The surface this binder covers combines a short strand near the target's C-terminus, a neighboring helical face bearing tryptophan, histidine and glutamate, and several loops rich in polar side chains. It belongs to a DUF4157 domain-containing protein from Tropicibacter naphthalenivorans. Nothing here has been measured: every structure and every effect on binding is a prediction.

The target sequence: MRFLINKPIILFAFLAACSQTPPELSAQDLALVASPPPEVLARIDAQAPAFLAAMNAAEAVALGQGRPLTAAETAQARAVGVQRPEMVRVWVTSKFPGDTPGFSFRQVGGLTTGYAIHVRPKLADAPWLLVHELRHVAQIEEMGREPFVRRYLTEQILLKGQLIPLERDAIARSEAVLGESSPDYAF

The starting binder, a 65-residue miniprotein: MKKSSAVIVLIYPEKGADDKYVFEKLEKVRKAHREGRPIFVESNVADMTPEQRKEYDKVMDEIWA

Computed backbone of the complex, before any changes:
Amino acid sequence: MRFLINKPIILFAFLAACSQTPPELSAQDLALVASPPPEVLARIDAQAPAFLAAMNAAEAVALGQGRPLTAAETAQARAVGVQRPEMVRVWVTSKFPGDTPGFSFRQVGGLTTGYAIHVRPKLADAPWLLVHELRHVAQIEEMGREPFVRRYLTEQILLKGQLIPLERDAIARSEAVLGESSPDYAF
Amino acid sequence: MKKSSAVIVLIYPEKGADDKYVFEKLEKVRKAHREGRPIFVESNVADMTPEQRKEYDKVMDEIWA
């Protein structure tokens, strides 16, 4: 969309802005995430190994159990920045990893563990979930596995009570791909 | 997709947060589940009391059952 229509933009922006936008993150909070204090780094050092081990174990199983992406899903994966969509496997399963210190895998409807994506059976027909998880695949490709985990934990520790940047990115990029097929989000 | 509303529930009890905060958040999760809406939950379970964690786990098991 471009910048040319005044009257329709006013009506659309009013409806979209009033009900569904999470609060913006402060510049101070974003700076802390970029350069965490030593006590936060110590917490991440304590938590990251178990998180990484759970991710690695879950990925190993799911790569053997999951299906490849369809052609349409492959196009969506590329649109959210996945470089190697042929590596992705989607496993519809109720068998999610057990909890780790600081994170409950019980809470998620989908889980990306590298190139493997776990999807709860209730969400097997929810393309918006899959495209969201595909953006996490792209984030892991871009950052590397351990840096991604450390950043995810950093954001949760420092920005608790707020939607974290990695999830905001996954929502925004998947909405851009899905257009009107993306759900509206409420908090 | 045709569903137009998903619910994001952020459950981050502060140290000393009372049960009211956690249970109100969990009721939002239950409500979204009853309505058939997609649900995203983000939480820091390490800061929950054992009683809060027990109810949290029960609700998570219910929504993904």
């Amino acid at each position: 969309m471009r910048f040319l229509i005044n009257k329709p933009i006013i009506l659309f922006a009013f409806l979209a802005a009033c009900s569904q936008t999470p609060p913006e993150l402060s510049a101070q909070d974003l700076a802390l995430v970029a350069s965490p204090p030593p006590e936060v780094l110590a917490r991440i050092d304590a938590q990251a190994p178990a998180f990484l081990a759970a991710m690695n174990a879950a990925e190993a199983v799911a790569l053997g159990q999951g299906r490849p992406l369809t052609a349409a899903e492959t196009a969506q994966a590329r649109a959210v920045g996945v470089q190697r969509p042929e590596m992705v496997r989607v496993w519809v399963t109720s068998k999610f990893p057990g909890d780790t210190p600081g994170f409950s895998f019980r809470q998620v409807g989908g889980l990306t563990t590298g190139y493997a994506i776990h999807v709860r059976p209730k969400l097997a027909d929810a393309p918006w979930l899959l495209v969201h998880e595909l953006r996490h695949v792209a984030q892991i490709e871009e950052m590397g596995r351990e840096p991604f985990v450390r950043r995810y934990l950093t954001e949760q520790i420092l920005l608790k009570g707020q939607l974290i940047p990695l999830e905001r990115d996954a929502i925004a990029r998947s909405e851009a791909v899905l257009g009107e097929s993306s759900p509206d989000y409420a908090f | 997709m045709k569903k137009s509303s998903a619910v994001i529930v952020l459950i981050y009890p502060e140290k000393g947060a009372d049960d009211k905060y956690v249970f109100e958040k969990l009721e939002k999760v239950r409500k979204a589940h009853r309505e058939g809406r997609p649900i995203f939950v983000e939480s820091n379970v390490a800061d929950m009391t054992p009683e809060q964690r027990k109810e949290y786990d029960k609700v998570m098991d219910e929504i993904w059952a």

The binder's first strand pairs with target Asp184 through Ala186, its second strand runs past target Trp128, and its second helix lies along target Arg106 and Gln107. Each round makes replacements in the best design so far, called the reference, and is judged against it. Residue numbers above 65 always belong to the target; lower ones are the binder's unless stated otherwise.

Round 1 combines p.Val41Tyr in the second strand with p.Met60Leu in the second helix, and is predicted to impair binding. Leu60 keeps methionine's contacts with Arg106 and Gln107. Tyr41 still touches Gln107 but loses valine's backbone hydrogen bond to it. Ser43 gains such a bond, so the contacts leave the cause unclear.

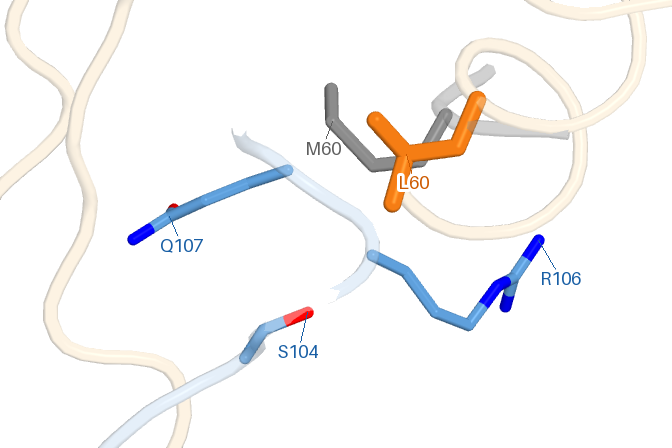
The p.Met60Leu replacement beside target Ser104, Arg106 and Gln107, with the old side chain gray, the new one orange and target residues blue. Only one of the repeated predictions is pictured each time, with dashes for its possible hydrogen bonds; a bond that most other predictions lack is treated as absent in the text.

Round 2, with p.Tyr12Phe in a loop and p.Ser43Val in the second strand, is expected to be a much weaker binder. Each replacement removes a hydroxyl. Phe12 keeps Gly161 but loses Lys160, while Val43 can bond to Gln107 only through its backbone. Tyr56 also loses its hydrogen bond to Gln107, so a thinner polar network may be responsible.

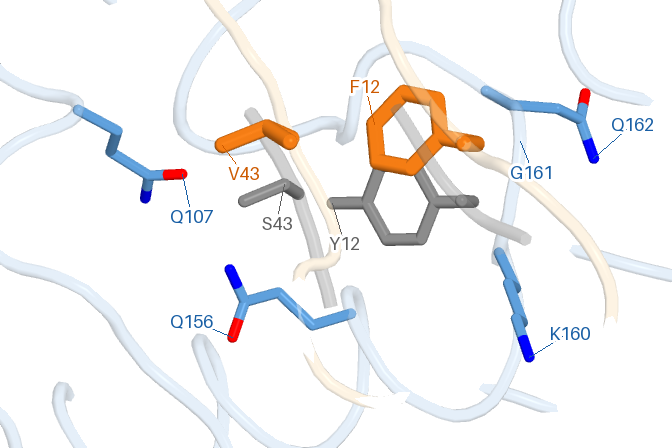
The p.Tyr12Phe and p.Ser43Val replacements with target Gln107, Lys160 and Gly161.

In round 3, the loop replacements p.Ser5Leu, p.Ala6Arg and p.Tyr12His leave predicted binding about level. Leu5 loses serine's marginal contact. Arg6 reaches Trp128, His132, Ile171 and Ser174 but gives up alanine's backbone pairing with Ala186, and His12 adds a hydrogen bond to the Gly161 backbone. The gains and losses may cancel, and the starting design remains the reference.

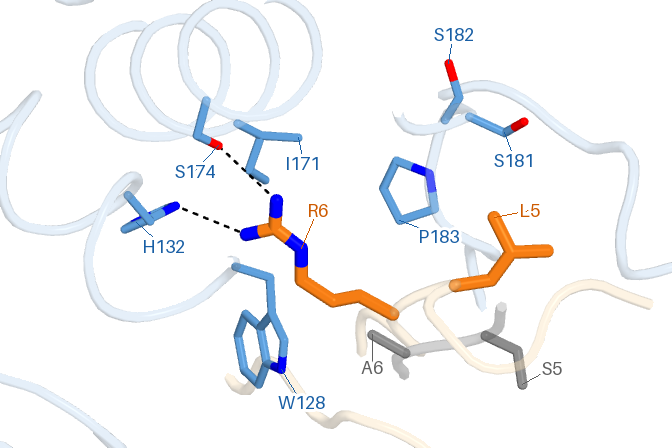
The p.Ala6Arg and p.Ser5Leu replacements near target Trp128, His132, Ile171 and Ser174.

Round 4 brings p.Ala6Pro, p.Phe40Asp and p.Ala46Glu, and is favored by the calculation. The binder shifts its position. In the second strand, Phe40 lay against Trp128 and Tyr185; Asp40 instead contacts Leu123 and Trp128 and accepts a hydrogen bond from the Gly109 backbone, a natural partner for a short carboxylate. Pro6 and Ile8 now meet Trp128, and loop residue Glu46 sits closer against Gly102. No replacement can claim the gain alone, and all three enter the reference.

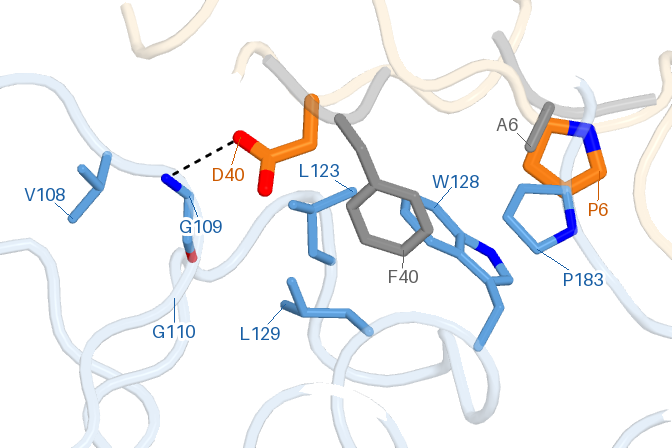
The p.Phe40Asp and p.Ala6Pro replacements by target Gly109, Leu123, Trp128 and Pro183, with the old binder laid onto the new pose.

Round 5 tries p.Lys15Met, p.Asn44Phe and p.Asp47Asn, all in loops, and is far less likely to bind, by the model. No reliable placement emerges. In the reference, Lys15 has no steady partner, Asn44 bonds to the Gln156 backbone and Asp47 forms a salt bridge with Lys160. Removing the amide and the negative charge plausibly costs two anchors.

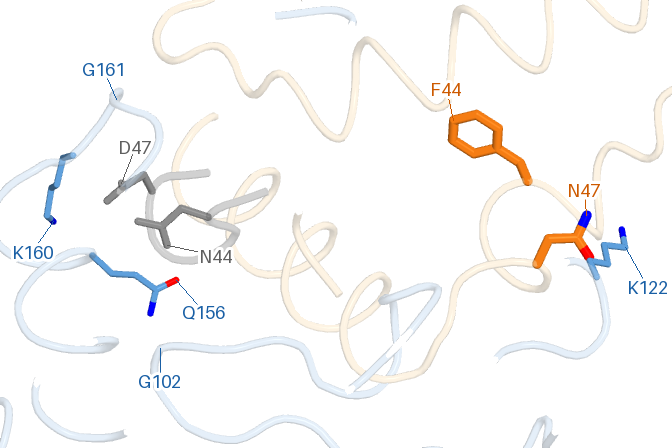
The p.Asn44Phe and p.Asp47Asn replacements near target Gln156 and Lys160, laid onto the earlier design's pose.

For round 6, p.Pro6Ala, p.Ile8Thr and p.Asp40Arg are expected to hurt badly. The binder moves, and all three positions lose Trp128. Thr8 keeps the first strand's backbone pairing but, being smaller and more polar than isoleucine, also loses Pro183. Arg40 gives up the Gly109 bond and only grazes His132 and Ile171. Strand pairing alone appears insufficient.

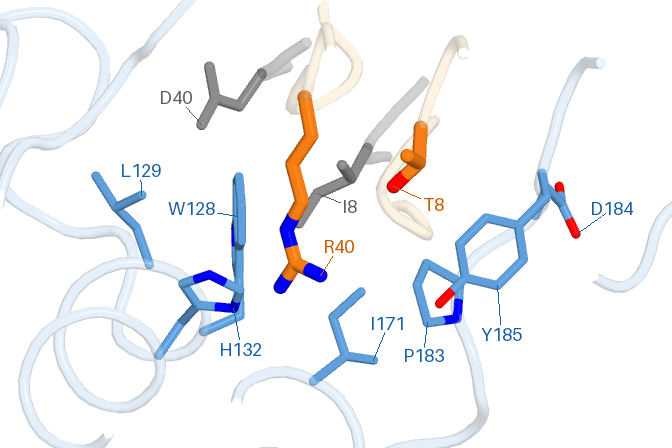
The p.Ile8Thr and p.Asp40Arg replacements with target Trp128, His132, Pro183 and Tyr185.

Round 7 introduces p.Val45Asn, p.Asp57Ser and p.Asp61Val, which are strongly disfavored by the calculation. The model cannot settle on a complex. Loop residue Val45 had rested against Ser104, while both aspartates in the second helix formed salt bridges with Arg106, and Asp57 also bonded to Gln107. Leaving that arginine without either acid is a likely contributor.

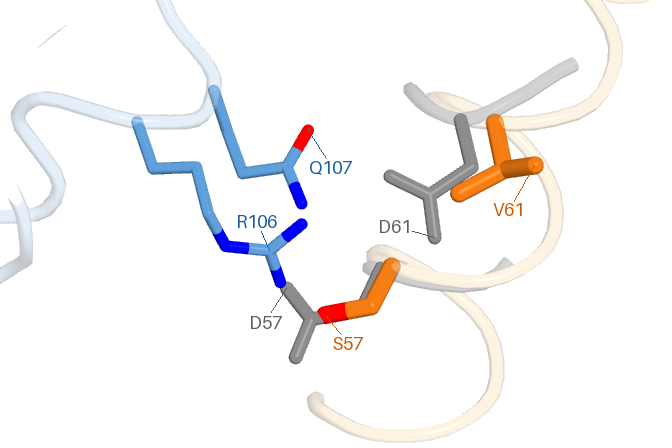
The p.Asp57Ser and p.Asp61Val replacements facing target Arg106 and Gln107, laid onto the earlier design's pose.

Round 8 pairs p.Ser5Lys with p.Val7Ile, and is expected to be a stronger binder. Ser5 hydrogen-bonded to Asp184; Lys5 lies along both Pro183 and Asp184, bringing positive charge near the acid. Ile7, in the first strand, touches Asp184 just as valine did. Both carry forward.

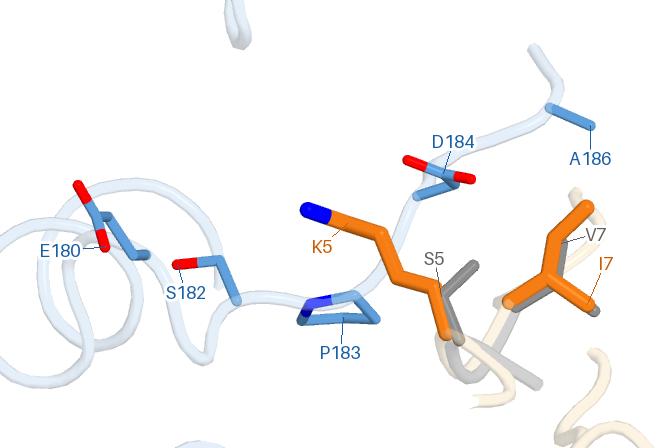
The p.Val7Ile and p.Ser5Lys replacements beside target Pro183 and Asp184.

Round 9 makes p.Pro6Ala and p.Ile7Val, with little predicted effect. Ala6 retains proline's contacts with Trp128 and Pro183 and its backbone bond to Asp184, and Val7 still touches Asp184. This hints that Lys5 supplied much of the previous gain. The reference is unchanged.

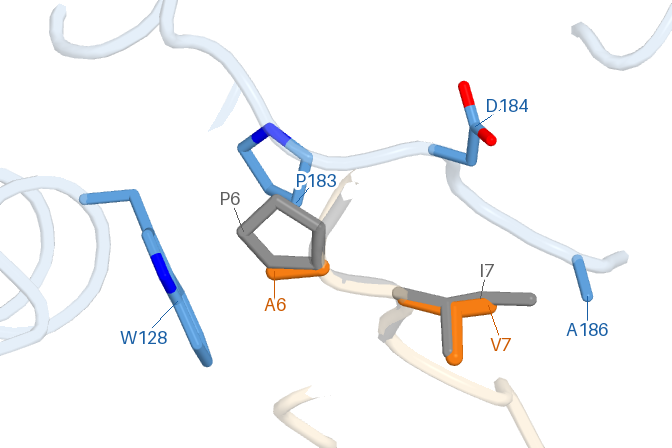
The p.Pro6Ala and p.Ile7Val replacements with target Trp128, Pro183 and Asp184.

In round 10, p.Leu10Met and p.Asp40Phe are predicted to impair binding severely. Met10, in the first strand, keeps Phe187 and the backbone bond to Ala186 but loses leucine's contacts with Leu163 and Tyr185. Phe40 meets Trp128 and Leu129, yet loses Leu123 and cannot make aspartate's bond to Gly109. Either loss could matter.

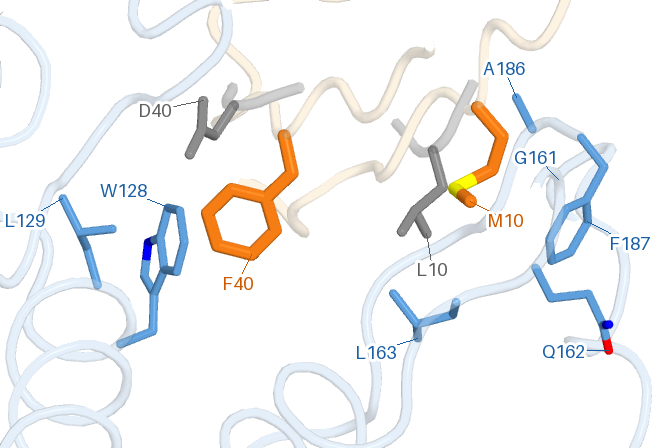
The p.Leu10Met and p.Asp40Phe replacements among target Trp128, Leu129, Leu163 and Phe187.

Round 11, p.Pro6Ala with p.Tyr56His, is expected neither to help nor to hurt appreciably. Alanine again preserves proline's contacts, and His56 rests against Gln107 as tyrosine did, suggesting that this helix position tolerates a smaller ring. The reference stays.

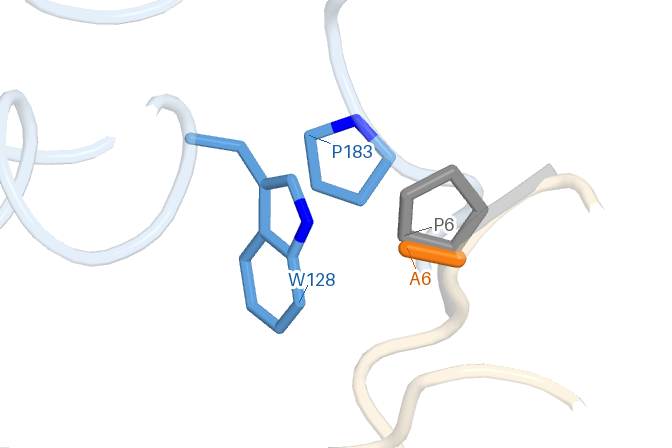
The p.Pro6Ala replacement next to target Trp128 and Pro183.

Round 12 combines p.Lys15Pro, p.Ile39Val and p.Glu42Lys, and is more likely to bind, by the model. In the second strand, Glu42 bonded to His132 but sat near the like-charged Glu167. Lys42 lies against His132 and forms a salt bridge with Glu133, so the charge reversal seems to suit this acidic patch. Pro15 adds a contact with Lys160, its neighbor Pro13 gains a backbone bond to Gly161, and Val39 stays peripheral. The three join the reference together.

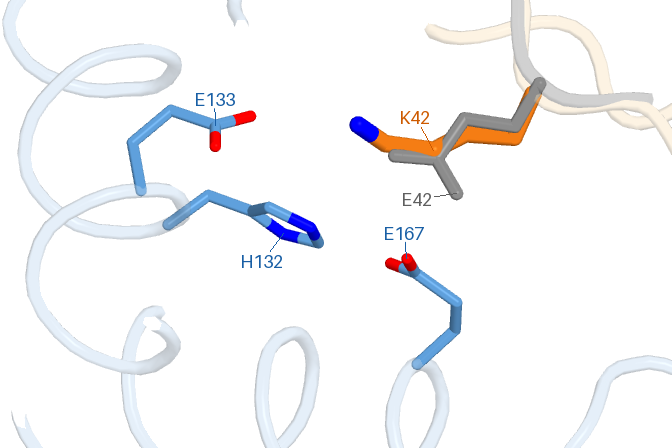
The p.Glu42Lys replacement with target His132, Glu133 and Glu167.

With p.Pro38Leu, p.Met60Phe and p.Ala65Glu, round 13 is expected to be a far weaker binder. Loop position 38 merely trades a faint contact with Trp128 for one with Leu123. Phe60 adds Arg106 to methionine's contact with Gln107, but terminal Glu65 loses alanine's backbone bond to Lys122. First-strand contacts with Pro183, Asp184 and Tyr185 also slip, perhaps because the bulkier residues alter the fit.

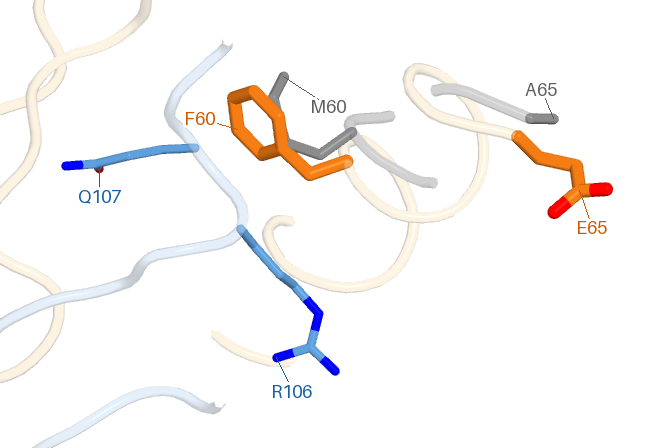
The p.Met60Phe and p.Ala65Glu replacements, with target Arg106 and Gln107 drawn.

Round 14 tests p.Ile7Ala, p.Ile8Leu and p.Glu46Gln, and is disfavored by the calculation. Ala7 largely loses isoleucine's contacts with Asp184 and Ala186, and Leu8 keeps the backbone pairing but loses Trp128. Gln46 adds hydrogen bonds to target Arg43, Gln47 and Gly102, apparently too little to offset the looser strand.

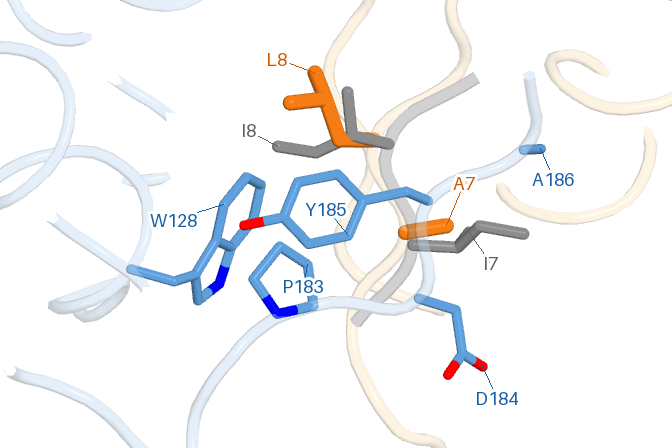
The p.Ile8Leu and p.Ile7Ala replacements with target Trp128 and Pro183 through Ala186.

Round 15 applies p.Pro6Tyr, p.Pro13Asn and p.Ile63Trp, which are expected to hurt greatly. Tyr6 keeps proline's partners, but adjacent Lys5 loses Pro183 and its salt bridge with Asp184, possibly displaced by the larger ring. Asn13 loses the backbone bond to Gly161. At the end of the second helix, Trp63 engages Lys122 more than isoleucine did, without rescuing the design.

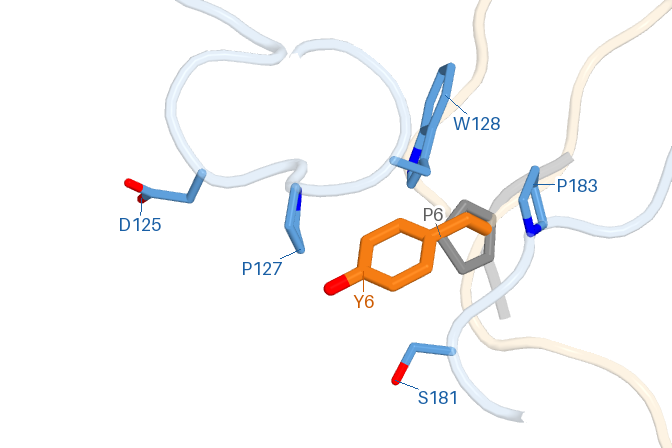
The p.Pro6Tyr replacement near target Trp128 and Pro183.

In round 16, p.Pro6Trp, p.Ile7Tyr and p.Asp40Gln are predicted to impair binding sharply. Trp6 adds His132 and Tyr7 adds Tyr185, but the binder shifts, pulling Lys5 off Pro183 and Asp184, and Ile8 off Trp128. The longer, neutral Gln40 loses Gly109, Leu123 and Trp128 and only brushes Gln107. The new aromatic contacts seem a poor exchange.

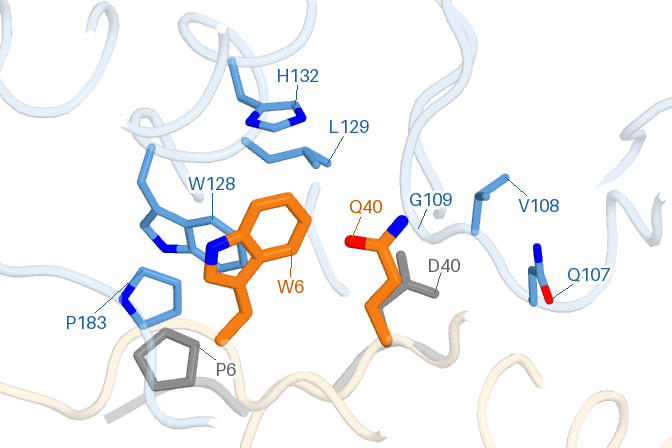
The p.Pro6Trp and p.Asp40Gln replacements by target Gln107, Gly109, Trp128 and His132, with the old binder laid onto the new pose.

The best design is that of round 12, which retains the replacements from rounds 4 and 8. It has a confidently modelled interface and is expected to be a much stronger binder than the start.

Its sequence: MKKSKPIIVLIYPEPGADDKYVFEKLEKVRKAHREGRPVDVKSNVEDMTPEQRKEYDKVMDEIWA

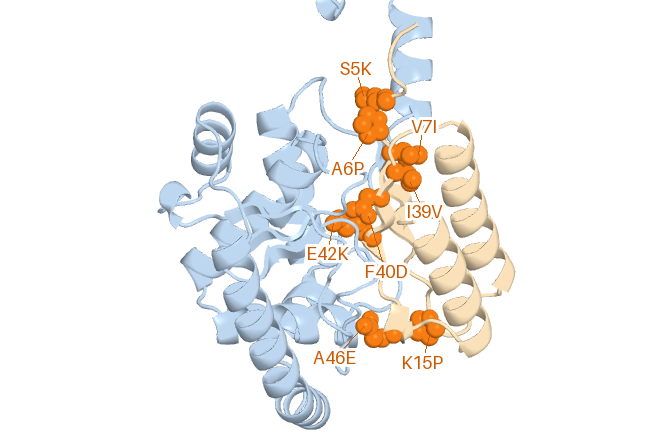
The whole final complex, with the target pale blue, the binder pale orange and side chains that differ from the start as orange spheres.

Against this target, the predictions favor a strand paired with Asp184 through Ala186 and backed by aliphatic side chains: valine or isoleucine at binder position 7, isoleucine at 8 against Trp128, and leucine at 10 against Tyr185 and Phe187. Proline and alanine both suit position 6. They also favor Asp40 bonded to the Gly109 backbone and complementary charges around it, with Lys5 by Asp184, Lys42 by Glu133, Asp47 by Lys160, and acids at 57 and 61 near Arg106. Asn44 and Pro13 hold the target backbone at Gln156 and Gly161, while Trp64 covers Val108, Arg120 and Leu123 throughout the best design's helix end, though it is never varied.

The calculation disfavors designs that put large aromatics at position 6, replace Asp40, shrink the strand's side chains or strip the polar groups facing Gln107, Arg106 and Lys160. Because replacements always come in groups, these preferences are inferences from recurring patterns and modelled contacts.